The target is a bacterial DUF3060 domain-containing protein.

Target sequence: MKNQIASLALLLSLGASGLLHAAPAGAGDTGEVVESDGNISIEGTNVERSFVGTGGQLQIVGSNNRITVTGPLTSVSVEGAGNIVQVDAVKRVEITGANTKVYYKSAPTKNGRPASSVTGIGSSVSKR

Starting minibinder sequence: SNYTVVTITGEELAELLMLRQKRLDNSQIIRETADGEERARAERLHAEAKMEFKSTVRGMKARAAAERAA

Computed backbone of the complex, before any changes:
């Protein structure tokens, strides 16, 4: 994800072209949901979905999404505004944007909290 | 594990959200356009907006770190 993939179809493939399970953007909501190899990627607005995590990554880009993941995740990354994310176990969380809340039940870390980076206004990572 | 917070101004937030919207707009063009110059341009703009977003966030974090050190 952090490679120089500005031209790579992988980011479009989060939406459409490089992944076998890509759903068209805008089908029933204004978002695109891709699940592949235990990773969950959402790019859109007003997406309300639940998933089962199997140790991969959750990525959300957009606004006003409400996402729930049961089961373990390695990481959660949220970019945008007004997103609400509820997860079970997670090792790392990154939030960029505004008014975004990530709630977790546990973390497989030394202090029981995910390593967290919050950039923006009104966002937080909290235990539930 | 640590918990870090970088608070930004409303103006900085507007910039990030504008870059995110540019990315989403071009993602839609890519989905709607089969091939050709319009799609290629949208792919370039999508990638540029994503990279600008990341670069902007990186700069905000660096400024916050410098302020804490001062």
């Amino acid at each position: 994800m952090k490679n120089q993939i500005a031209s790579l179809a992988l980011l479009l493939s989060l939406g459409a072209s490089g992944l076998l399970h890509a759903a068209p953007a805008g089908a029933g909501d204004t978002g695109e949901v891709v699940e592949s190899d235990g990773n969950i990627s959402i790019e859109g607005t007003n997406v309300e979905r639940s998933f089962v995590g199997t140790g991969g990554q959750l990525q959300i880009v957009g606004s006003n999404n409400r996402i729930t993941v049961t089961g373990p995740l390695t990481s959660v990354s949220v970019e945008g505004a007004g997103n609400i994310v509820q997860v079970d176990a997670v090792k790392r969380v990154e939030i960029t944007g505004a008014n975004t809340k990530v709630y977790y039940k546990s973390a497989p870390t030394k202090n029981g909290r995910p390593a967290s980076s919050v950039t923006g206004i009104g966002s937080s990572v909290s235990k539930r | 594990s640590n918990y870090t917070v970088v608070t930004i101004t409303g103006e900085e937030l507007a910039e990030l959200l504008m870059l995110r919207q540019k990315r989403l707009d071009n993602s839609q063009i890519i989905r709607e356009t089969a091939d050709g110059e319009e799609r290629a341009r949208a792919e370039r703009l999508h990638a540029e907006a994503k990279m600008e977003f990341k670069s902007t966030v990186r700069g905000m974090k660096a400024r916050a770190a410098a302020e804490r050190a001062a």

All structures and binding outcomes described here are computed predictions, not measurements.

The first variant carries K22Q, at a position in the binder's first helix that has no stable contact with the target. Put simply, K22Q is predicted to make the binder hold the target less tightly, and it is dropped. The variant cannot be placed reliably on the target, and the contacts do not explain the loss.

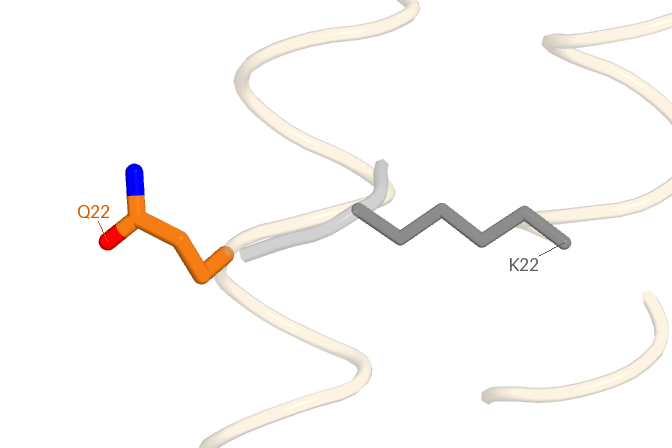
K22Q overlaid on the earlier pose, with the old side chain gray and the new one orange; target residues, blue when shown, are too distant to appear. The close-ups each come from a single predicted structure, whose polar contacts are dashed; some don't hold up in repeat predictions, and the text doesn't count them.

The next variant combines R23Y, H46K and K61S. Binder R23, in helix 1, forms salt bridges with target E43 and E79 and rests against V61. In helix 2, H46 grazes target E43 and K61 pairs with target E94. As far as predicted binding goes, the combination is strongly detrimental and is discarded. No dependable bound structure emerges. Removing positive partners of the target's glutamates is a plausible cause, although the edits cannot be judged separately.

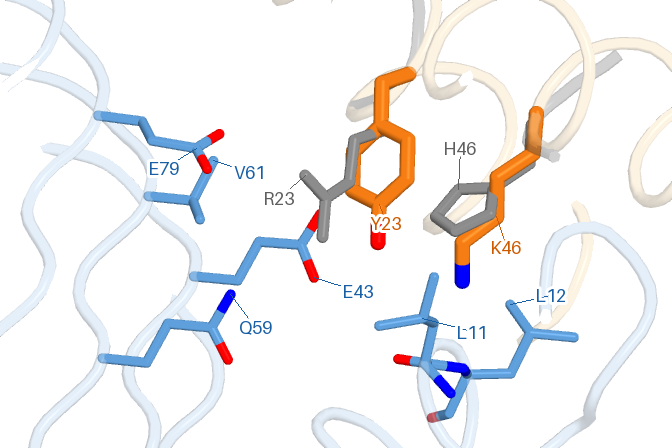
R23Y and H46K overlaid on the earlier pose, with target residues including E43, Q59, V61 and E79.

L16E, A47Y and K50E are made together. Binder L16, in helix 1, lightly brushes target T96, while A47 and K50 in helix 2 make no lasting contact. This variant is expected to bind worse and is not kept. Its placement is uncertain, but its added negative charge may be unwelcome near the target's acidic residues.

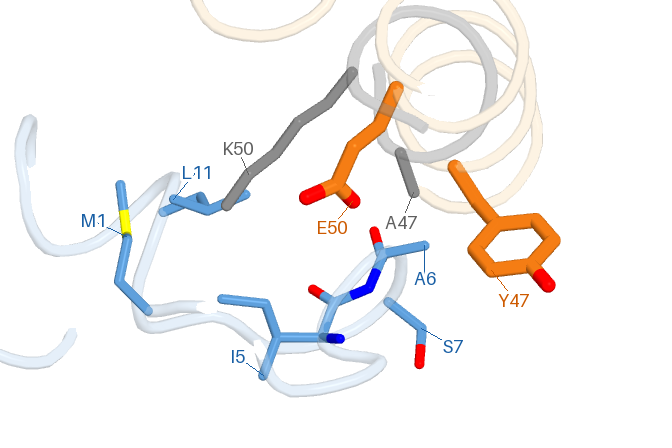
A47Y and K50E overlaid on the earlier pose, with target M1, I5, A6, S7 and L11.

E43K reverses the charge of the binder's own E43, a helix 2 residue with no persistent target contact. In short, the edit makes the modelled binding much tighter, and this variant becomes the working design. The new lysine has no persistent partner either, so direct contacts do not explain the gain. A more positive binder may suit the target's glutamates at a distance, or the lysine may stabilize the binder's fold.

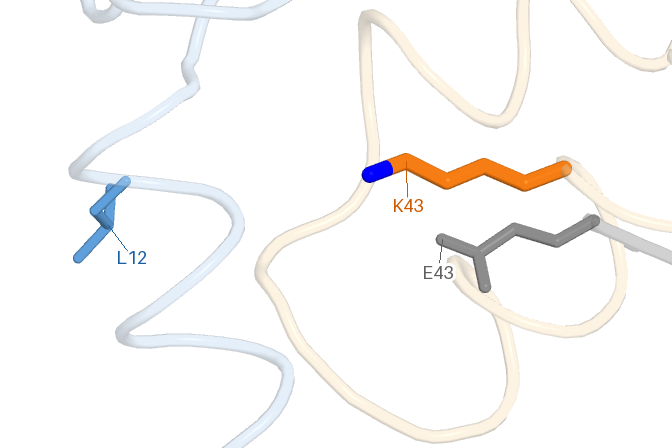
Binder edit E43K, with target L12.

S1T, N2R and L24Y are then added to this design. Binder S1 hydrogen-bonds to target N111 and the R113 backbone and lies against A115, while binder N2 pairs backbone to backbone with target S116. L24, in helix 1, covers target E43, V61 and G62. For predicted binding, these edits are highly detrimental, and none is retained. The model finds no convincing arrangement. Disturbance of the N-terminal contacts and crowding by the larger tyrosine are both possible reasons.

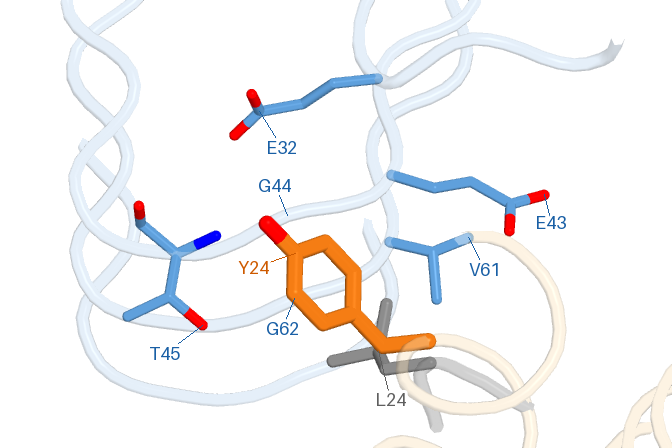
L24Y overlaid on the earlier pose, with target E32, E43, G44, T45, V61 and G62.

Another variant joins L24Y to Y3S and L17Y. Binder Y3, on the strand, lies across target S116, V118 and V125 and hydrogen-bonds to the V125 backbone. L17, in helix 1, sits against target G80, and L24 has the contacts just described. The variant is predicted to bind far worse and is set aside. It has no trustworthy pose, but serine probably cannot replace the aromatic packing, and tyrosines may fit poorly where leucines approach the target backbone. L24Y is shared with the previous variant, which casts suspicion on it without isolating it.

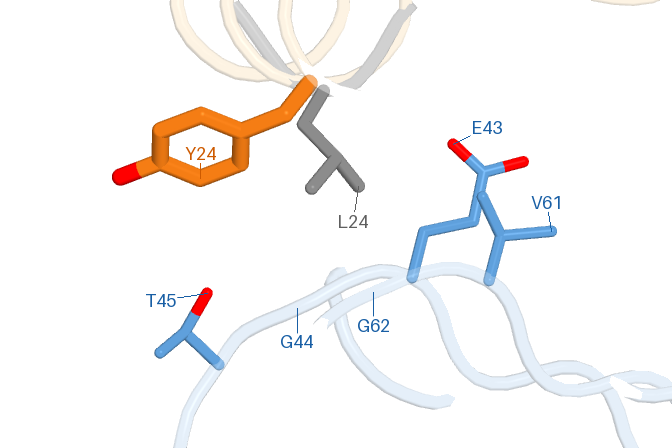
L24Y overlaid on the earlier pose, with target E43, G44, T45, V61 and G62.

N2D alters the binder loop residue whose backbone bonds to target S116. Put simply, the binder is expected to hold about as tightly as before, and the working design stands. D2 keeps the backbone bond and adds a hydrogen bond to target N111 and a salt bridge with R113, while binder R20 loses its bond to the target G62 backbone. These changes may cancel, or such exposed polar contacts may be worth little.

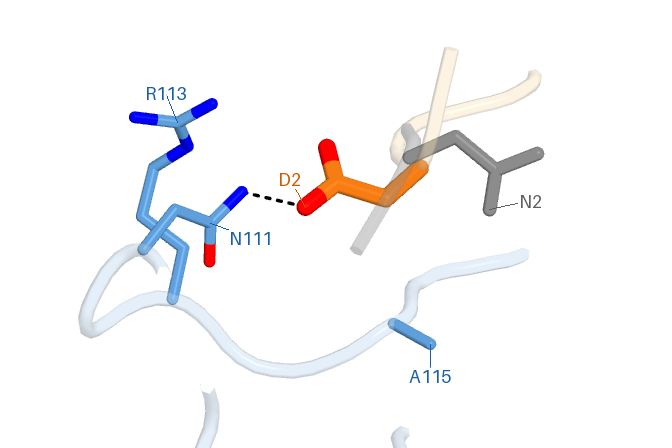
N2D, with target N111, R113 and A115.

R31K replaces a helix 1 arginine that leans on target G31 and E32. In terms of computed binding, the edit is detrimental, so arginine stays. The lysine only skims target G31, and binder R20 again loses its bond to target G62. Because charge is preserved, the longer reach and broad guanidinium group of arginine may be what matters.

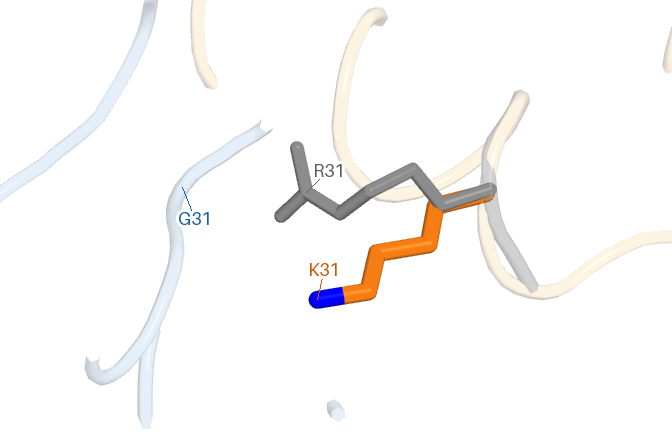
R31K, with the old binder overlaid on the new pose beside target G31.

V5E, V6A and A34I come next. On the binder strand, V5 has slight contact with target V118, while V6 makes backbone hydrogen bonds with target V118 and G120 and rests on T119. A34, in a loop, has no regular partner. This variant's predicted binding is far worse, and it is dropped. A6 preserves the valine's contacts, E5 still grazes target V118, and binder T4 gains a hydrogen bond to target S117. However, binder Y3 loses its hold on target V125, and R20 its bond to target G62. Valine favors strand geometry, so replacing both may loosen this segment.

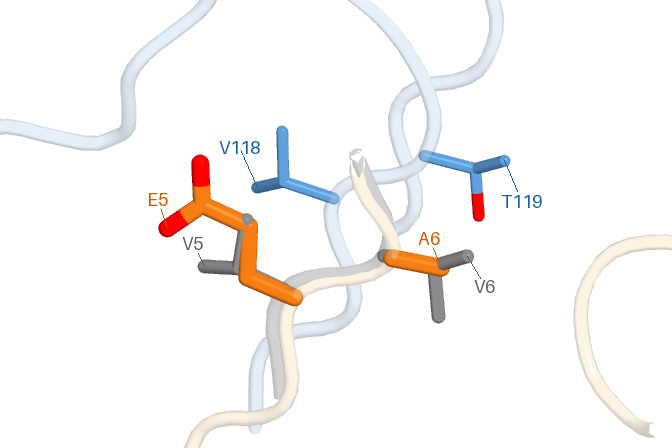
V6A and V5E, with the old binder overlaid on the new pose beside target V118 and T119.

A further variant carries V5M, L13G and K54A. Binder L13, in helix 1, nestles against target G97, A98 and I121, whereas V5 only brushes target V118 and K54, in helix 2, has no stable contact. The edits make predicted binding much weaker and are discarded. No reliable complex is obtained. Glycine removes a hydrophobic side chain and tends to destabilize helices, making L13G the likeliest, though unproven, cause.

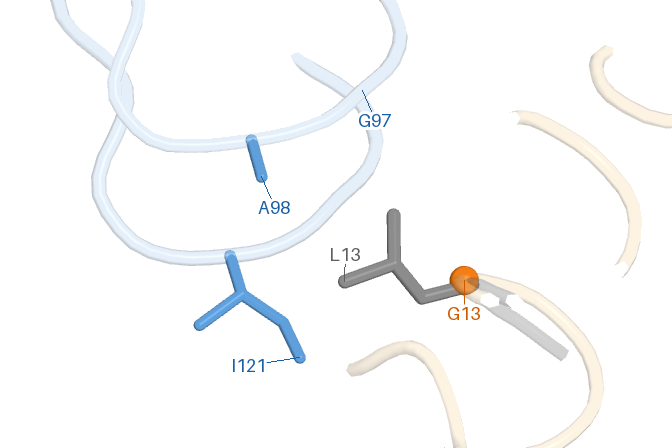
L13G overlaid on the earlier pose, with target G97, A98 and I121.

N2D now returns alongside R20V and H46K. Binder N2 pairs with the target S116 backbone, R20 in helix 1 lies on target G62 and hydrogen-bonds to its backbone and to S63, and H46 hydrogen-bonds to target E43. As far as predicted binding goes, the combination is strongly beneficial, and all three edits join E43K in the working design. V20 settles against target G80, K46 forms a salt bridge with target E43, and D2 keeps the backbone pairing. Since N2D alone is neutral, the gain probably comes from the compact valine, the new charge pair, or both.

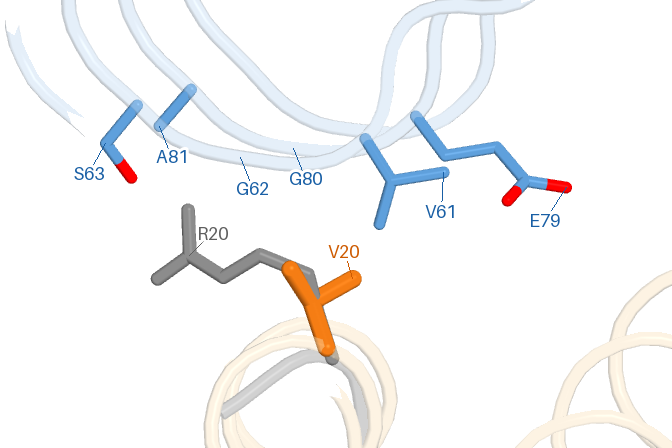
R20V, with target V61, G62, S63, E79, G80 and A81.

V6R changes the strand valine that bonds to the backbone of target V118 and G120 and contacts T119. The variant is expected to bind far worse, and valine is kept. R6 retains only a glancing contact with target G120. Further along, binder T4 loses its backbone bond to target S116, and Y3 separates from target V125. The long, charged side chain appears to disrupt pairing well beyond its own position.

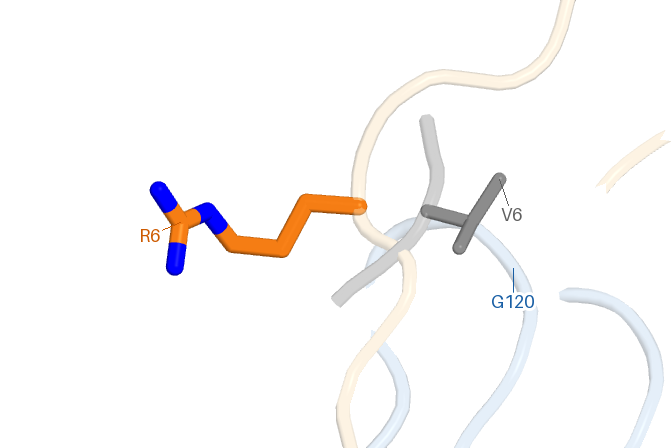
V6R, with the old binder overlaid on the new pose beside target G120.

V20R, K22E and S27G all fall in helix 1. Binder V20 touches target G80, K22 has no lasting contact, and S27 hydrogen-bonds to target E43. Put simply, the modelled binder holds much less tightly, and the edits are dropped. R20 reaches target V61, G62 and S63 in place of G80, while E22 and G27 have no stable partners. The result fits a preference for valine at position 20, but the lost serine bond, the flexible glycine and the added negative charge could each contribute.

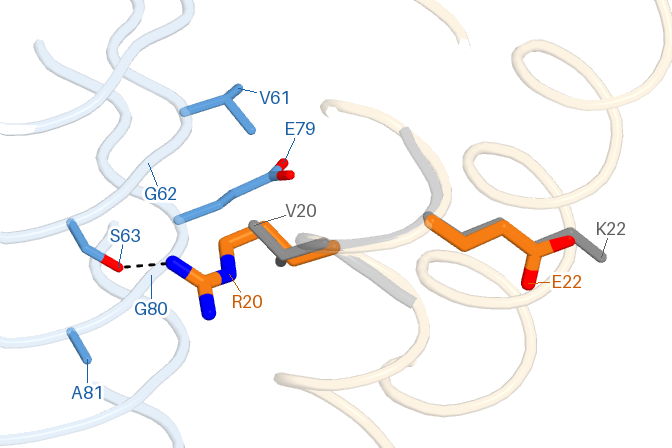
V20R and K22E, with the old binder overlaid on the new pose beside target V61, G62, S63, E79, G80 and A81.

M18R replaces a helix 1 methionine that does not consistently touch the target. For predicted binding the edit is neutral, and it is not adopted. The arginine also finds no partner, and the result suggests that extra positive charge does not help everywhere.

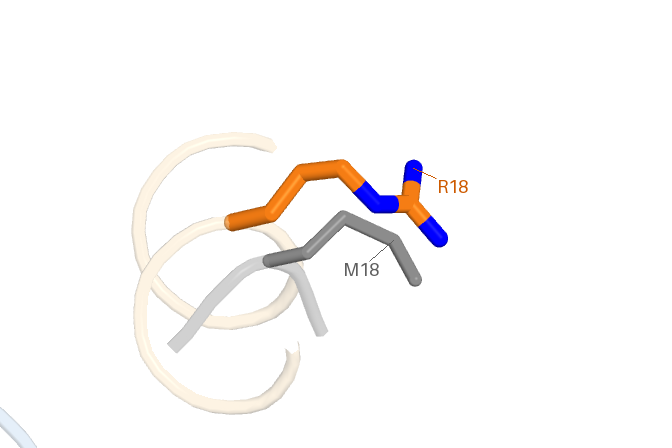
M18R, with no target residue near enough to be drawn.

V20F puts an aromatic ring in place of the binder valine beside target G80. This variant is computed to bind far worse, so V20 remains. Phenylalanine spreads over target V61, G62, E79 and G80, but binder L17 loses contact with target A81, and binder R23 with target V61. The ring seems to gain its contacts by displacing its neighbors, which suggests that hydrophobicity helps here only within a size limit.

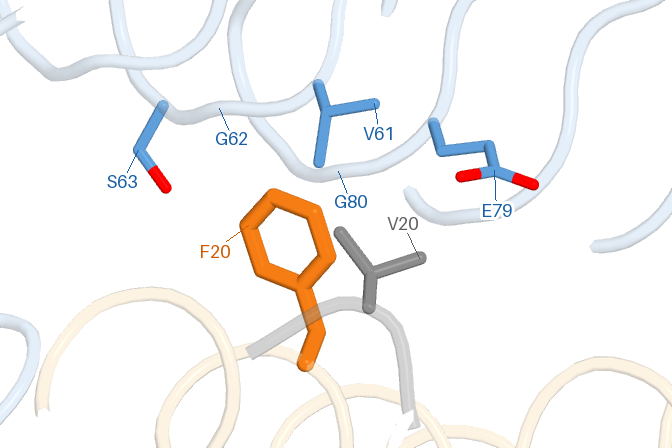
V20F, with target V61, G62, S63, E79 and G80.

T4E alters a strand residue that hydrogen-bonds, backbone to backbone, with target S116 and V118. The edit leaves predicted binding about as tight as before and is not carried forward. E4 keeps the pairing, and binder D2 gains a salt bridge with target R113. The tolerance probably arises because position 4 binds through its main chain.

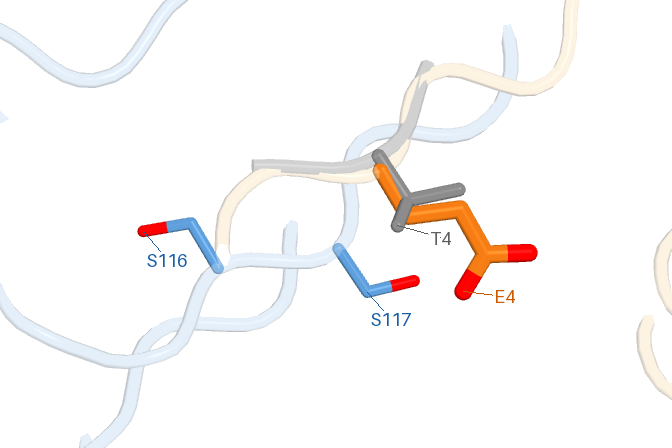
T4E, with target S116 and S117.

L17E, L24K and R31K are combined in helix 1. Binder L17 lies against target G80 and A81, L24 covers target E43, G44, V61 and G62, and R31 just reaches target E32. As far as modelled binding goes, the set is strongly detrimental and is discarded. E17 keeps only marginal contact with target A81. K24 stays on target G62 and hydrogen-bonds to T45 and S63 but gives up the leucine's other contacts. K31 skims target D29 and G31, and binder D2 again pairs with target R113. The new polar contacts apparently fail to replace the leucine packing, although R31K, unfavorable alone earlier, may share the blame.

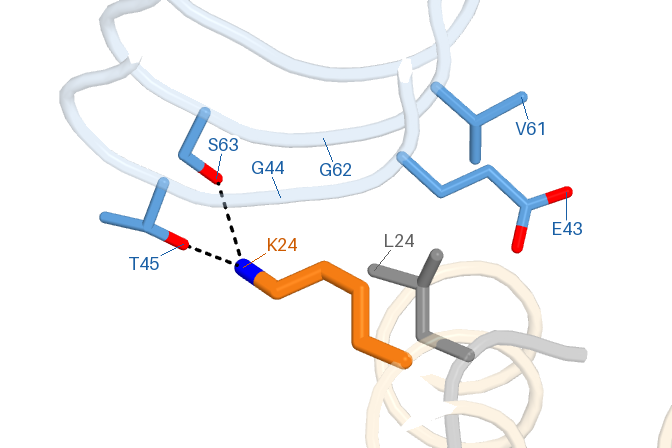
L24K, with target E43, G44, T45, V61, G62 and S63.

The best design overall carries N2D, R20V, E43K and H46K. It is predicted to bind far better than the starting design, and its interface is modelled with confidence.

Final sequence: SDYTVVTITGEELAELLMLVQKRLDNSQIIRETADGEERARAKRLKAEAKMEFKSTVRGMKARAAAERAA

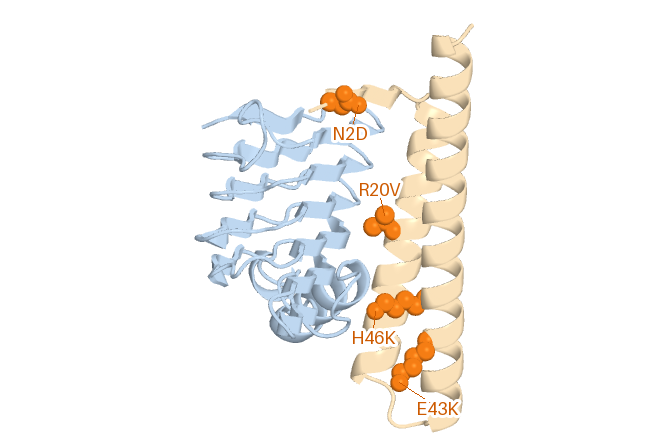
The final complex, with the target pale blue, the binder pale orange and side chains that differ from the start shown as orange spheres.

The predictions favor a binder whose N-terminal segment pairs with the target backbone at S116, V118 and G120. Binder Y3 supplies an aromatic side chain reaching target V125, and position 6 is best served by a strand-forming valine. Positions 2 and 4, which bind mainly through the backbone, tolerate acidic residues.

Along helix 1, the predictions favor aliphatic side chains against the target's glycine-rich surface: L13 at target G97, A98 and I121, L17 at G80 and A81, a compact V20 at G80, and L24 around V61 and G62. In helix 2, F53 and V57 cover target T96, although neither is varied. Basic and polar residues meet the target's glutamates, with binder R23 at target E79, K46 and S27 at target E43, and K61 at target E94. Lysine is favored over glutamate at binder position 43 despite having no stable contact, and arginine over lysine at position 31.

The clearest things to avoid are arginine at binder position 6 and a bulky ring at position 20. Variants with combined edits also argue, less directly, against replacing the interface leucines with glycine, tyrosine or charged residues, and against removing the positive charges that face the target's glutamates.